Designing a helical minibinder against a cupin domain protein from Gimesia

The site on this Gimesia cupin domain protein posed a problem of mixed chemistry. It was mostly β-strand, with aromatic and aliphatic side chains lying among hydroxyls and charged groups. A binder had to cover the greasy parts without burying polar atoms that had no partner.

The target sequence: MTDEPEPLKDASHLYEVERTEYHAQRPGFRIIELQISPTQNVPWHFHSQIQDTFYVIEGVLKIYLQDPQEEITLNAGETYSVQPRRPHLVTNAATSSTTFLVLQGIGEYDFVPLNEEAH

The starting 91-residue minibinder: QELIEELEEAIEELEEERDSPNIESIEKLIRYWEALVNKNKGLSEEEKRELRKEIREVIRAIVEGDEDEAEEAFKELRELVKILKELEEEQ

Modelled complex:
């Protein structure tokens, strides 16, 4: 039996952000703008099929990854792509709000949260 | 020089594919835009921040706007590229 949780089609109820704006939302083409406070994050998760590309507009993102373990810091103007099925946690490393785009491409969108307590 | 040509090509591809764009075209635009901005050593951090706000608005207009809004966004983007090219040449 696997410990993986069920994929979700909508994860907006799993975490709070200061602002969400959809620039585009259609199959294979999603662009989402997020603004998070220093204490907010997008919790540990992965996507089964899509690649995330993060682009920081203002502030500083710190992305924690697994498989392999990695920590990436993105300043304004920097980008980073996370491959499908690679677990990641998206945090704000600034002392004020961070605003960024998430560009999501080919494949069916899902959100597979990790069960931190299952460790 | 080469960044300008790559960026102009990315703009043209997006304009030709507007009815059925793919996310890789937007990612390509962002990469070349940021490379051009960072190559220009005469830009302050405030100017870079303003340029980043502009590219975000251009992207929104291209992907979400109607035909007139997208056309104006492409025109604005080409003008910004021209300004950055002129600034680089002055350096």
């Amino acid at each position: 039996m696997t410990d993986e949780p069920e994929p979700l089609k909508d994860a907006s109820h799993l975490y709070e952000v200061e602002r969400t704006e959809y620039h585009a939302q259609r199959p294979g083409f999603r662009i989402i703008e997020l603004q998070i406070s220093p204490t907010q994050n997008v919790p540990w998760h992965f996507h089964s099929q899509i690649q995330d590309t993060f682009y920081v507009i203002e502030g500083v993102l710190k992305i924690y990854l697994q498989d392999p373990q990695e920590e990436i810091t993105l300043n304004a103007g920097e980008t980073y792509s996370v491959q499908p099925r690679r677990p990641h946690l998206v945090t704000n490393a600034a002392t004020s709000s961070t605003t960024f785009l998430v560009l999501q491409g080919i494949g069916e969108y899902d959100f597979v949260p990790l069960n931190e307590e299952a460790h | 020089q080469e960044l300008i040509e790559e960026l102009e090509e990315a703009i043209e591809e997006l304009e030709e594919e507007r009815d059925s764009p793919n996310i890789e075209s937007i990612e390509k635009l962002i990469r070349y835009w940021e490379a051009l901005v960072n190559k220009n050593k005469g830009l302050s951090e405030e100017e870079k921040r303003e340029l980043r706000k502009e590219i975000r608005e251009v992207i929104r207009a291209i992907v979400e706007g109607d035909e007139d809004e997208a056309e104006e966004a492409f025109k604005e983007l080409r003008e910004l590229v021209k300004i950055l090219k002129e600034l680089e040449e002055e350096q």

All structures and outcomes here were computed, not measured: each effect reflects how a structure prediction model rated the interface.

The starting design, which served as the first baseline, used two helices. Along helix 2, binder Ile23, Ile26 and Ile30 covered a patch formed by target Phe29, Ile31, Tyr55 and Leu103, while binder Glu27 and Glu34 hydrogen-bonded to target Thr53 and Tyr55, respectively. From helix 3, binder Arg52 lay against target Ile57, and binder Arg56 formed a salt bridge with target Glu33.

The first candidate combined Ile26→Leu with Ile55→Gly. Per the model, the pair probably lowered affinity sharply. Binder Ile26 had rested on target Phe29, Ile31 and Leu103, while binder Ile55, in helix 3, only grazed target Tyr55. Afterward the model could not place the binder reliably. Leucine has a different shape from isoleucine, and glycine tends to loosen helices, so either swap could have been responsible.

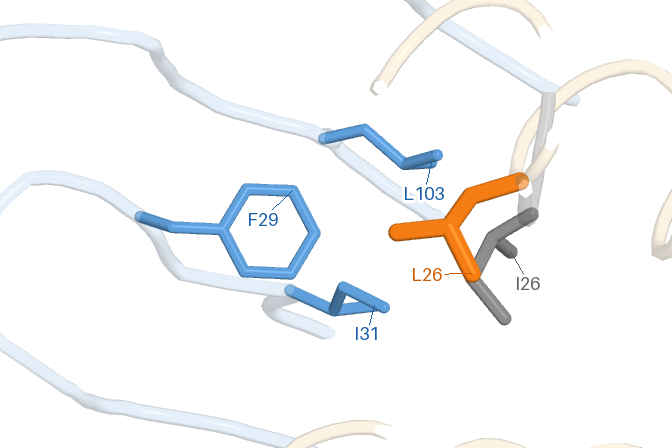
Ile26→Leu near target Phe29, Ile31 and Leu103, with the old side chain in gray, the new one in orange and target residues in blue. Each close-up shows one of several predicted models, with close polar atoms joined by dashes; the text follows the consensus of the predictions, so the two can differ.

With Glu27→Asp and Arg60→Phe, the binder may well have bound about as before, by the model's estimate. The shorter acid kept the hydrogen bond to target Thr53. On helix 3, binder Arg60 had only brushed target Glu21 and His23, whereas the phenylalanine settled against target His23 and Leu101. Elsewhere, binder Glu64 gained a salt bridge to target Arg26, and binder Ile26 left target Phe29. Gains and losses apparently canceled, and neither swap was kept.

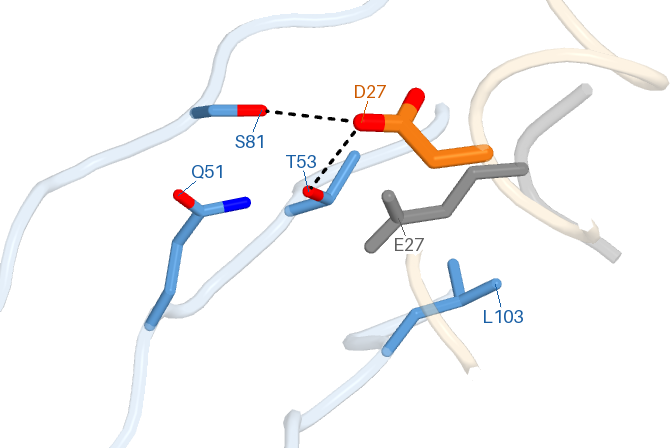
Glu27→Asp with target Gln51, Thr53, Ser81 and Leu103.

The Ile55→Pro variant lost a great deal of predicted affinity. Proline actually touched target Tyr55 more fully than isoleucine had, but it lacks the backbone NH that a helix needs. A distorted helix 3 might explain why contacts slipped far from the swap: binder Pro21 left target Phe29, and binder Ile23 left target Ile31 and Gly105.

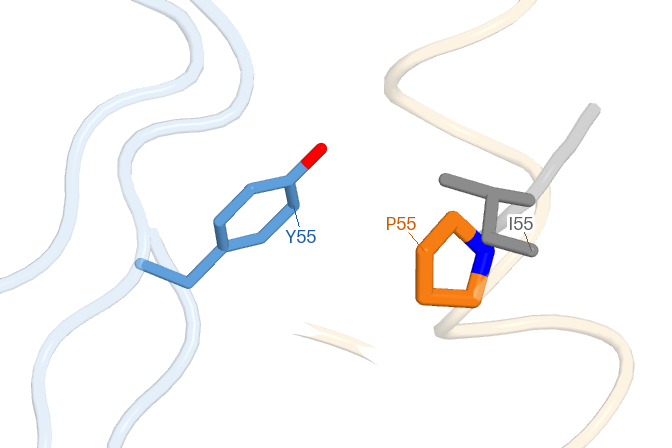
Ile55→Pro beside target Tyr55.

When Glu34→Gln was modeled, the complex was strongly destabilized. The amide still lay against target Tyr55 and Gly77 and also reached Glu78 and Thr79, but the hydrogen bond to Tyr55 was gone. A carboxylate accepts a bond from a phenolic hydroxyl more strongly than an amide does, and that bond may have held helix 2 in register. Consistent with this, binder Ile23 and Ile26 both lost hydrophobic contacts.

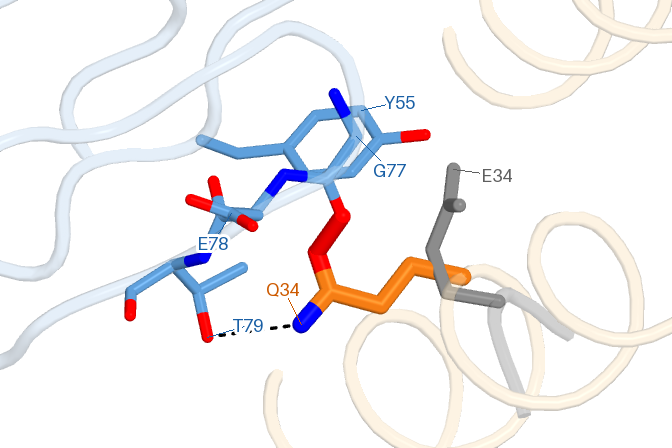
Glu34→Gln with target Tyr55, Gly77, Glu78 and Thr79.

With Arg52→Ser introduced, predicted affinity fell steeply. The binder's arginine had stretched across target Ile57, Ala76 and Gly77, and without it no trustworthy pose emerged. Serine was presumably too short to cover that surface.

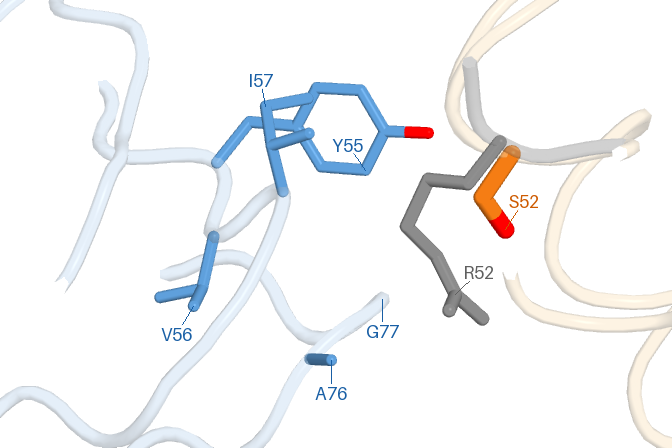
Arg52→Ser, laid onto the earlier design's pose, with target Ile57, Ala76 and Gly77.

Per the model, Arg52→Tyr probably cut affinity heavily too, and the binder's placement was again uncertain. Bulk alone therefore did not replace the arginine. The surface around target Ile57 and Ala76 seemed to suit a long, flexible, positively charged side chain better than a small hydroxyl or a rigid ring.

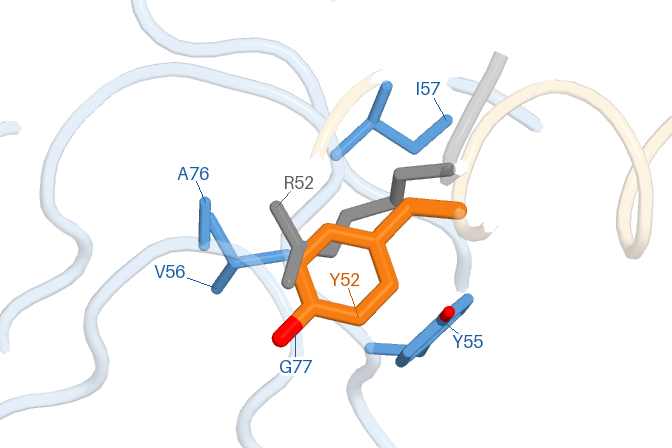
Arg52→Tyr with target Ile57, Ala76 and Gly77.

With Trp33→Arg and Glu64→Ile, the binder may well have bound far less avidly, according to the prediction. Binder Trp33, in helix 2, had only skimmed target Tyr55, and the arginine found no lasting partner. Binder Ile64 lay against target His23 and Ala24, where the glutamate had made little contact, while binder Ile23 lost target Ile31. These small changes did not account for so large a drop. The tryptophan may have supported the binder's own fold, but neither swap was tried alone.

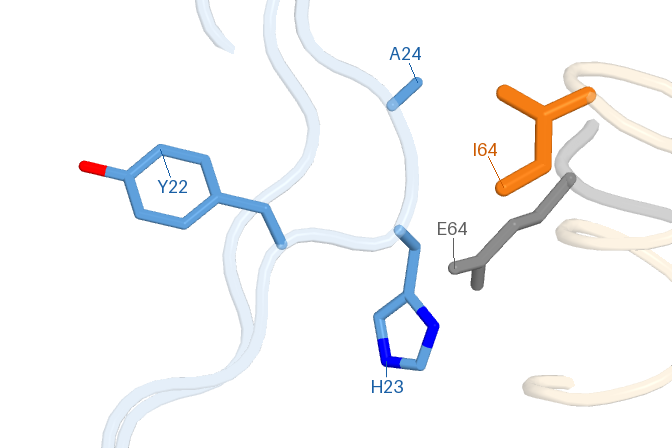
Glu64→Ile with target Tyr22, His23 and Ala24.

The variant carrying Glu27→Ile and Ile30→Phe lost much of its predicted affinity. Binder Ile27 could not hydrogen-bond to target Thr53 and instead met Tyr55, Thr79 and Leu103. Binder Phe30 abandoned the isoleucine's seat on target Tyr55 and Leu103 for His23 and Leu101. The whole binder shifted, pulling its Ile23 off target Ile31, Gln104 and Gly105, as though the ring did not fit the original arrangement.

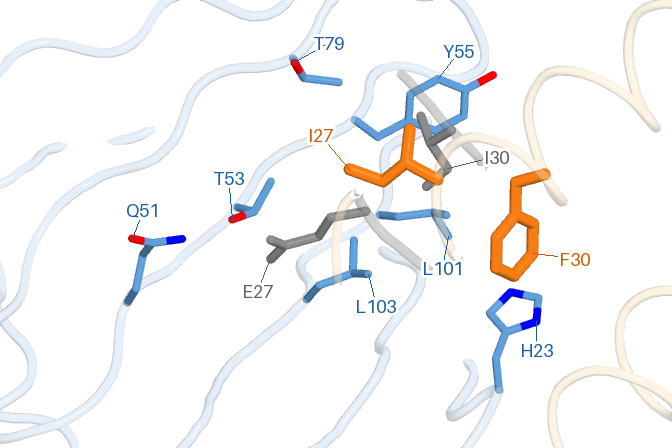
Glu27→Ile and Ile30→Phe with target His23, Thr53, Tyr55, Thr79, Leu101 and Leu103.

When Glu27→Ile was modeled alone, the complex was destabilized, though less severely. The isoleucine leaned on target Thr53 and Leu103 without the hydrogen bond, the pose moved again, and binder Ile23 lost target Ile31 and Gln104. In this baseline the glutamate apparently helped position helix 2. The comparison also suggested that Phe30 had added damage of its own in the previous candidate.

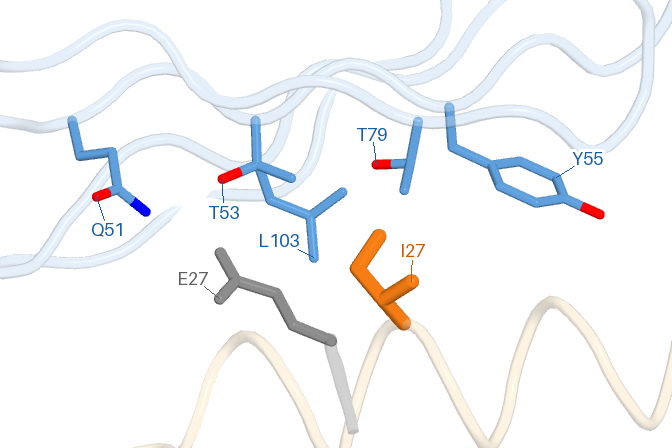
Glu27→Ile with target Gln51, Thr53, Tyr55, Thr79 and Leu103.

With Glu27→Arg and Ile30→Asn introduced, computed affinity fell drastically, and the model settled on no convincing complex. One swap reversed the charge facing target Thr53, and the other put a polar amide where isoleucine had covered target Tyr55 and Leu103. Both were plausible causes.

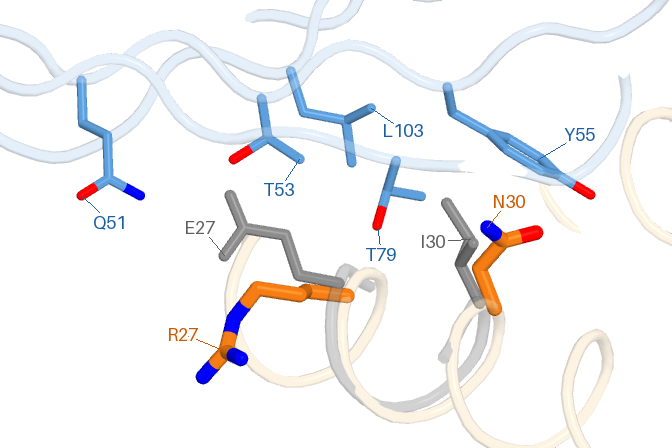
Glu27→Arg and Ile30→Asn, laid onto the earlier design's pose, with target Thr53, Tyr55 and Leu103.

Per the model, Ile23→His probably lowered affinity by a wide margin. Binder Ile23 had nestled among target Phe29, Ile31, Leu103, Gln104 and Gly105. Histidine kept part of that setting and reached target Ile106, but lost Ile31 and Gln104. A flat, polar ring was likely a poor substitute for a branched hydrocarbon here, and a new hydrogen bond from binder Glu27 to target Gln51 did not make up for it.

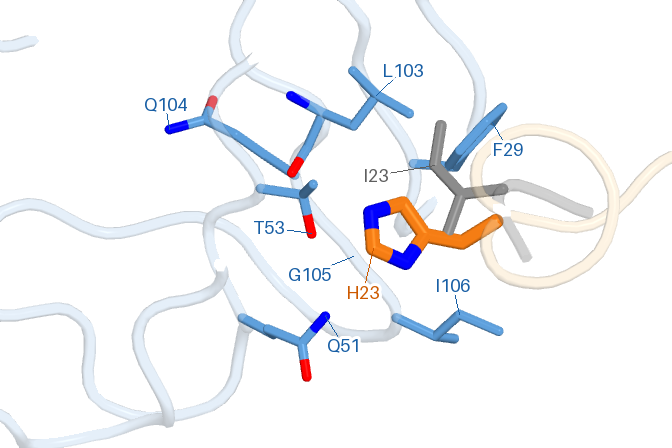
Ile23→His with target Phe29, Leu103, Gln104, Gly105 and Ile106.

With Ile26→Phe and Glu67→Pro, the binder may well have bound less avidly, as modeled. Binder Phe26 kept target Phe29 and Ile31 but lost Leu103, and binder Val63 came off target Phe29. Binder position 67, in helix 4, had no persistent target contact either way. The larger ring may have crowded the hydrophobic patch, although an effect of proline on the fold could not be excluded.

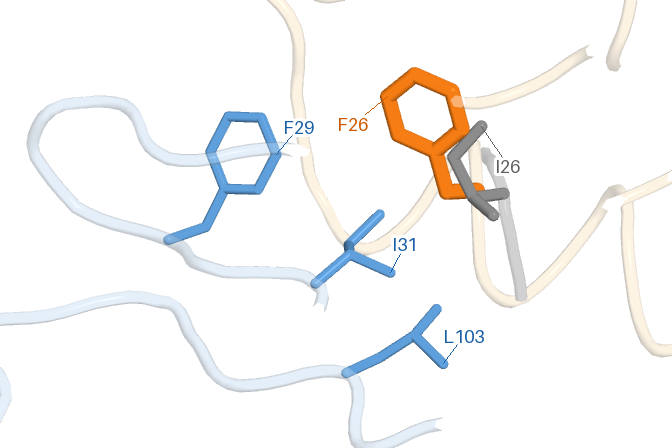
Ile26→Phe with target Phe29, Ile31 and Leu103.

The Glu27→Asp variant, this time with no accompanying swap, lost a large share of its predicted affinity and had no dependable pose. Aspartate's shorter reach may have made the bond to target Thr53 harder to hold. Since the same swap had been tolerated alongside Arg60→Phe, the phenylalanine on target His23 and Leu101 had probably compensated for it.

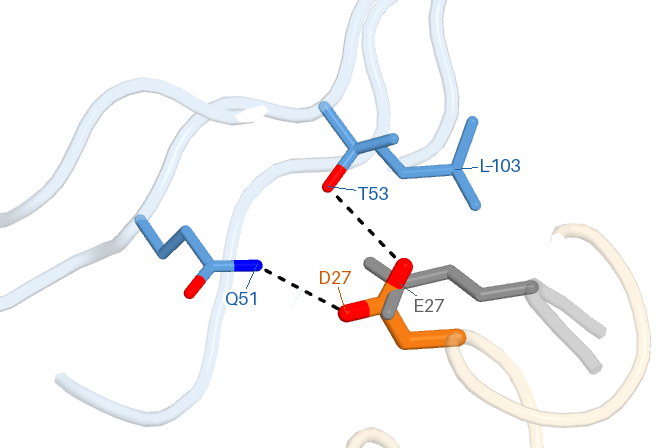
Glu27→Asp with target Gln51, Thr53 and Leu103.

When Lys53→Tyr was modeled, the complex was stabilized. Binder Lys53, in helix 3, had made no consistent contact. The tyrosine lay on target Ile57 and hydrogen-bonded to target Glu58, so a ring tipped with a hydroxyl seemed well matched to this pairing of greasy and acidic neighbors. Binder Arg52 left target Gly77 but gained a hydrogen bond to the backbone of target Ile57, and binder Arg56 added a salt bridge to target Glu21. This candidate became the baseline.

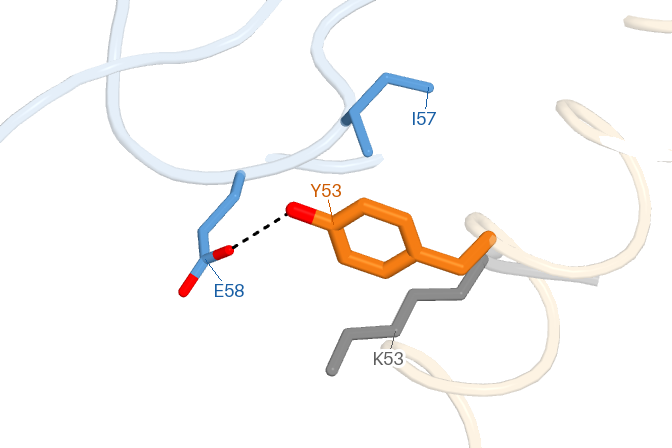
Lys53→Tyr with target Ile57 and Glu58.

With Glu27→Ile and Arg60→Ile introduced on the Tyr53 baseline, predicted affinity rose. Binder Ile27 gave up the hydrogen bond to target Thr53 but stayed against Thr53 and Leu103. Binder Ile60 rested on target His23, as the arginine had in this baseline. Binder Arg31 gained a hydrogen bond to target Thr79, while binder Ile26 lost target Ile31.

Glu27→Ile had been unfavorable alone, so context evidently mattered. Perhaps a better-anchored helix 3 held the pose and let the isoleucine contribute as a hydrophobic contact, but the roles of Tyr53 and Ile60 could not be separated. Both new swaps were carried into the baseline.

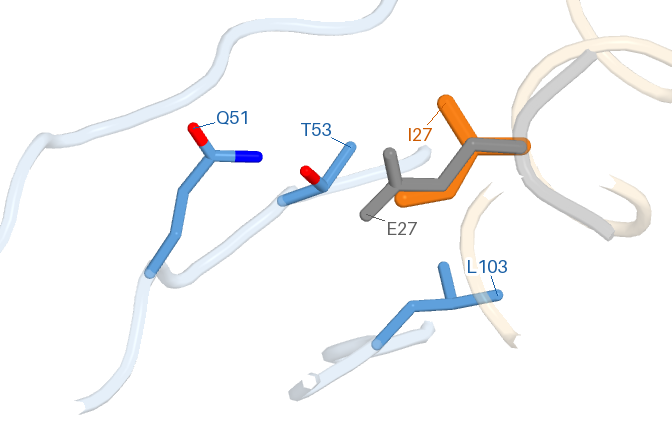
Glu27→Ile with target Gln51, Thr53 and Leu103.

Per the model, Ile27→Trp together with Arg56→Met probably lowered affinity. The tryptophan reached target Thr53, Thr79 and Ser81 and hydrogen-bonded to Thr79. However, it lost target Leu103, as did binder Ile30, and it seemingly displaced binder Arg31 from its hydrogen bonds to target Thr79 and Ser81. Methionine touched target Glu33, Ile57 and Leu101 and removed a like-charge approach to target Arg19, but it gave up the salt bridges to target Glu21 and Glu33. Either loss could have explained the result, and the baseline stood.

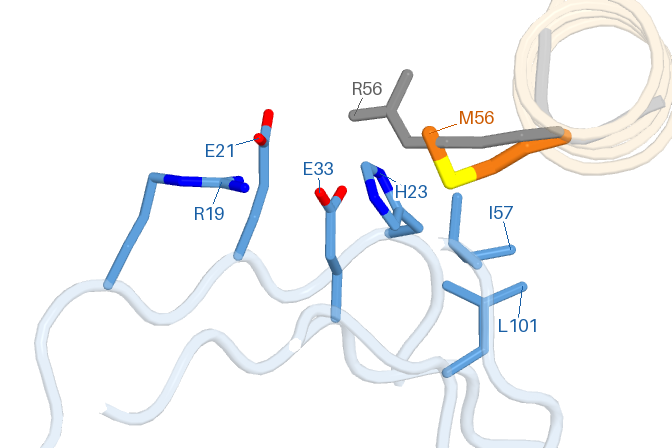
Arg56→Met with target Arg19, Glu21, His23, Glu33, Ile57 and Leu101.

The best design overall carried Glu27→Ile, Lys53→Tyr and Arg60→Ile. It was predicted to bind far better than the starting design, with a confidently modeled interface.

Its sequence: QELIEELEEAIEELEEERDSPNIESIIKLIRYWEALVNKNKGLSEEEKRELRYEIREVIIAIVEGDEDEAEEAFKELRELVKILKELEEEQ

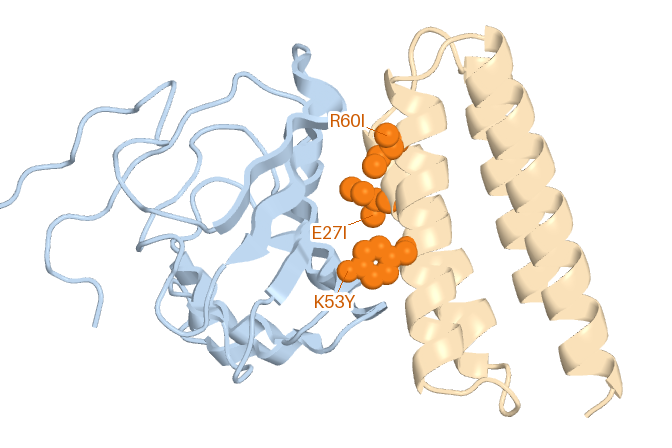
The whole final complex, with the target in pale blue, the binder in pale orange and the side chains that differ from the start as orange spheres.

For this target, the predictions favored branched aliphatic side chains at binder positions 23, 26 and 30, covering target Phe29, Ile31, Tyr55 and Leu103. Around that patch they favored an acid at binder 34 for the hydroxyl of target Tyr55, arginine at binder 52 along target Ile57, and tyrosine at binder 53 spanning target Ile57 and Glu58. Binder Arg31, bonded to target Thr79 and Ser81, and binder Arg56, paired with target Glu21 and Glu33, also looked worth keeping, though neither was tested alone. Binder position 27 depended on its surroundings: glutamate was preferred in the starting design, and isoleucine was favored only in company with Tyr53 and Ile60.

The predictions argued against polar groups or large rings at binder positions 23, 26 and 30, against replacing binder Glu34 or Arg52, and against helix-breaking residues at binder position 55. New contacts tended not to pay when they came at the cost of the grip that helix 2 had on the hydrophobic patch.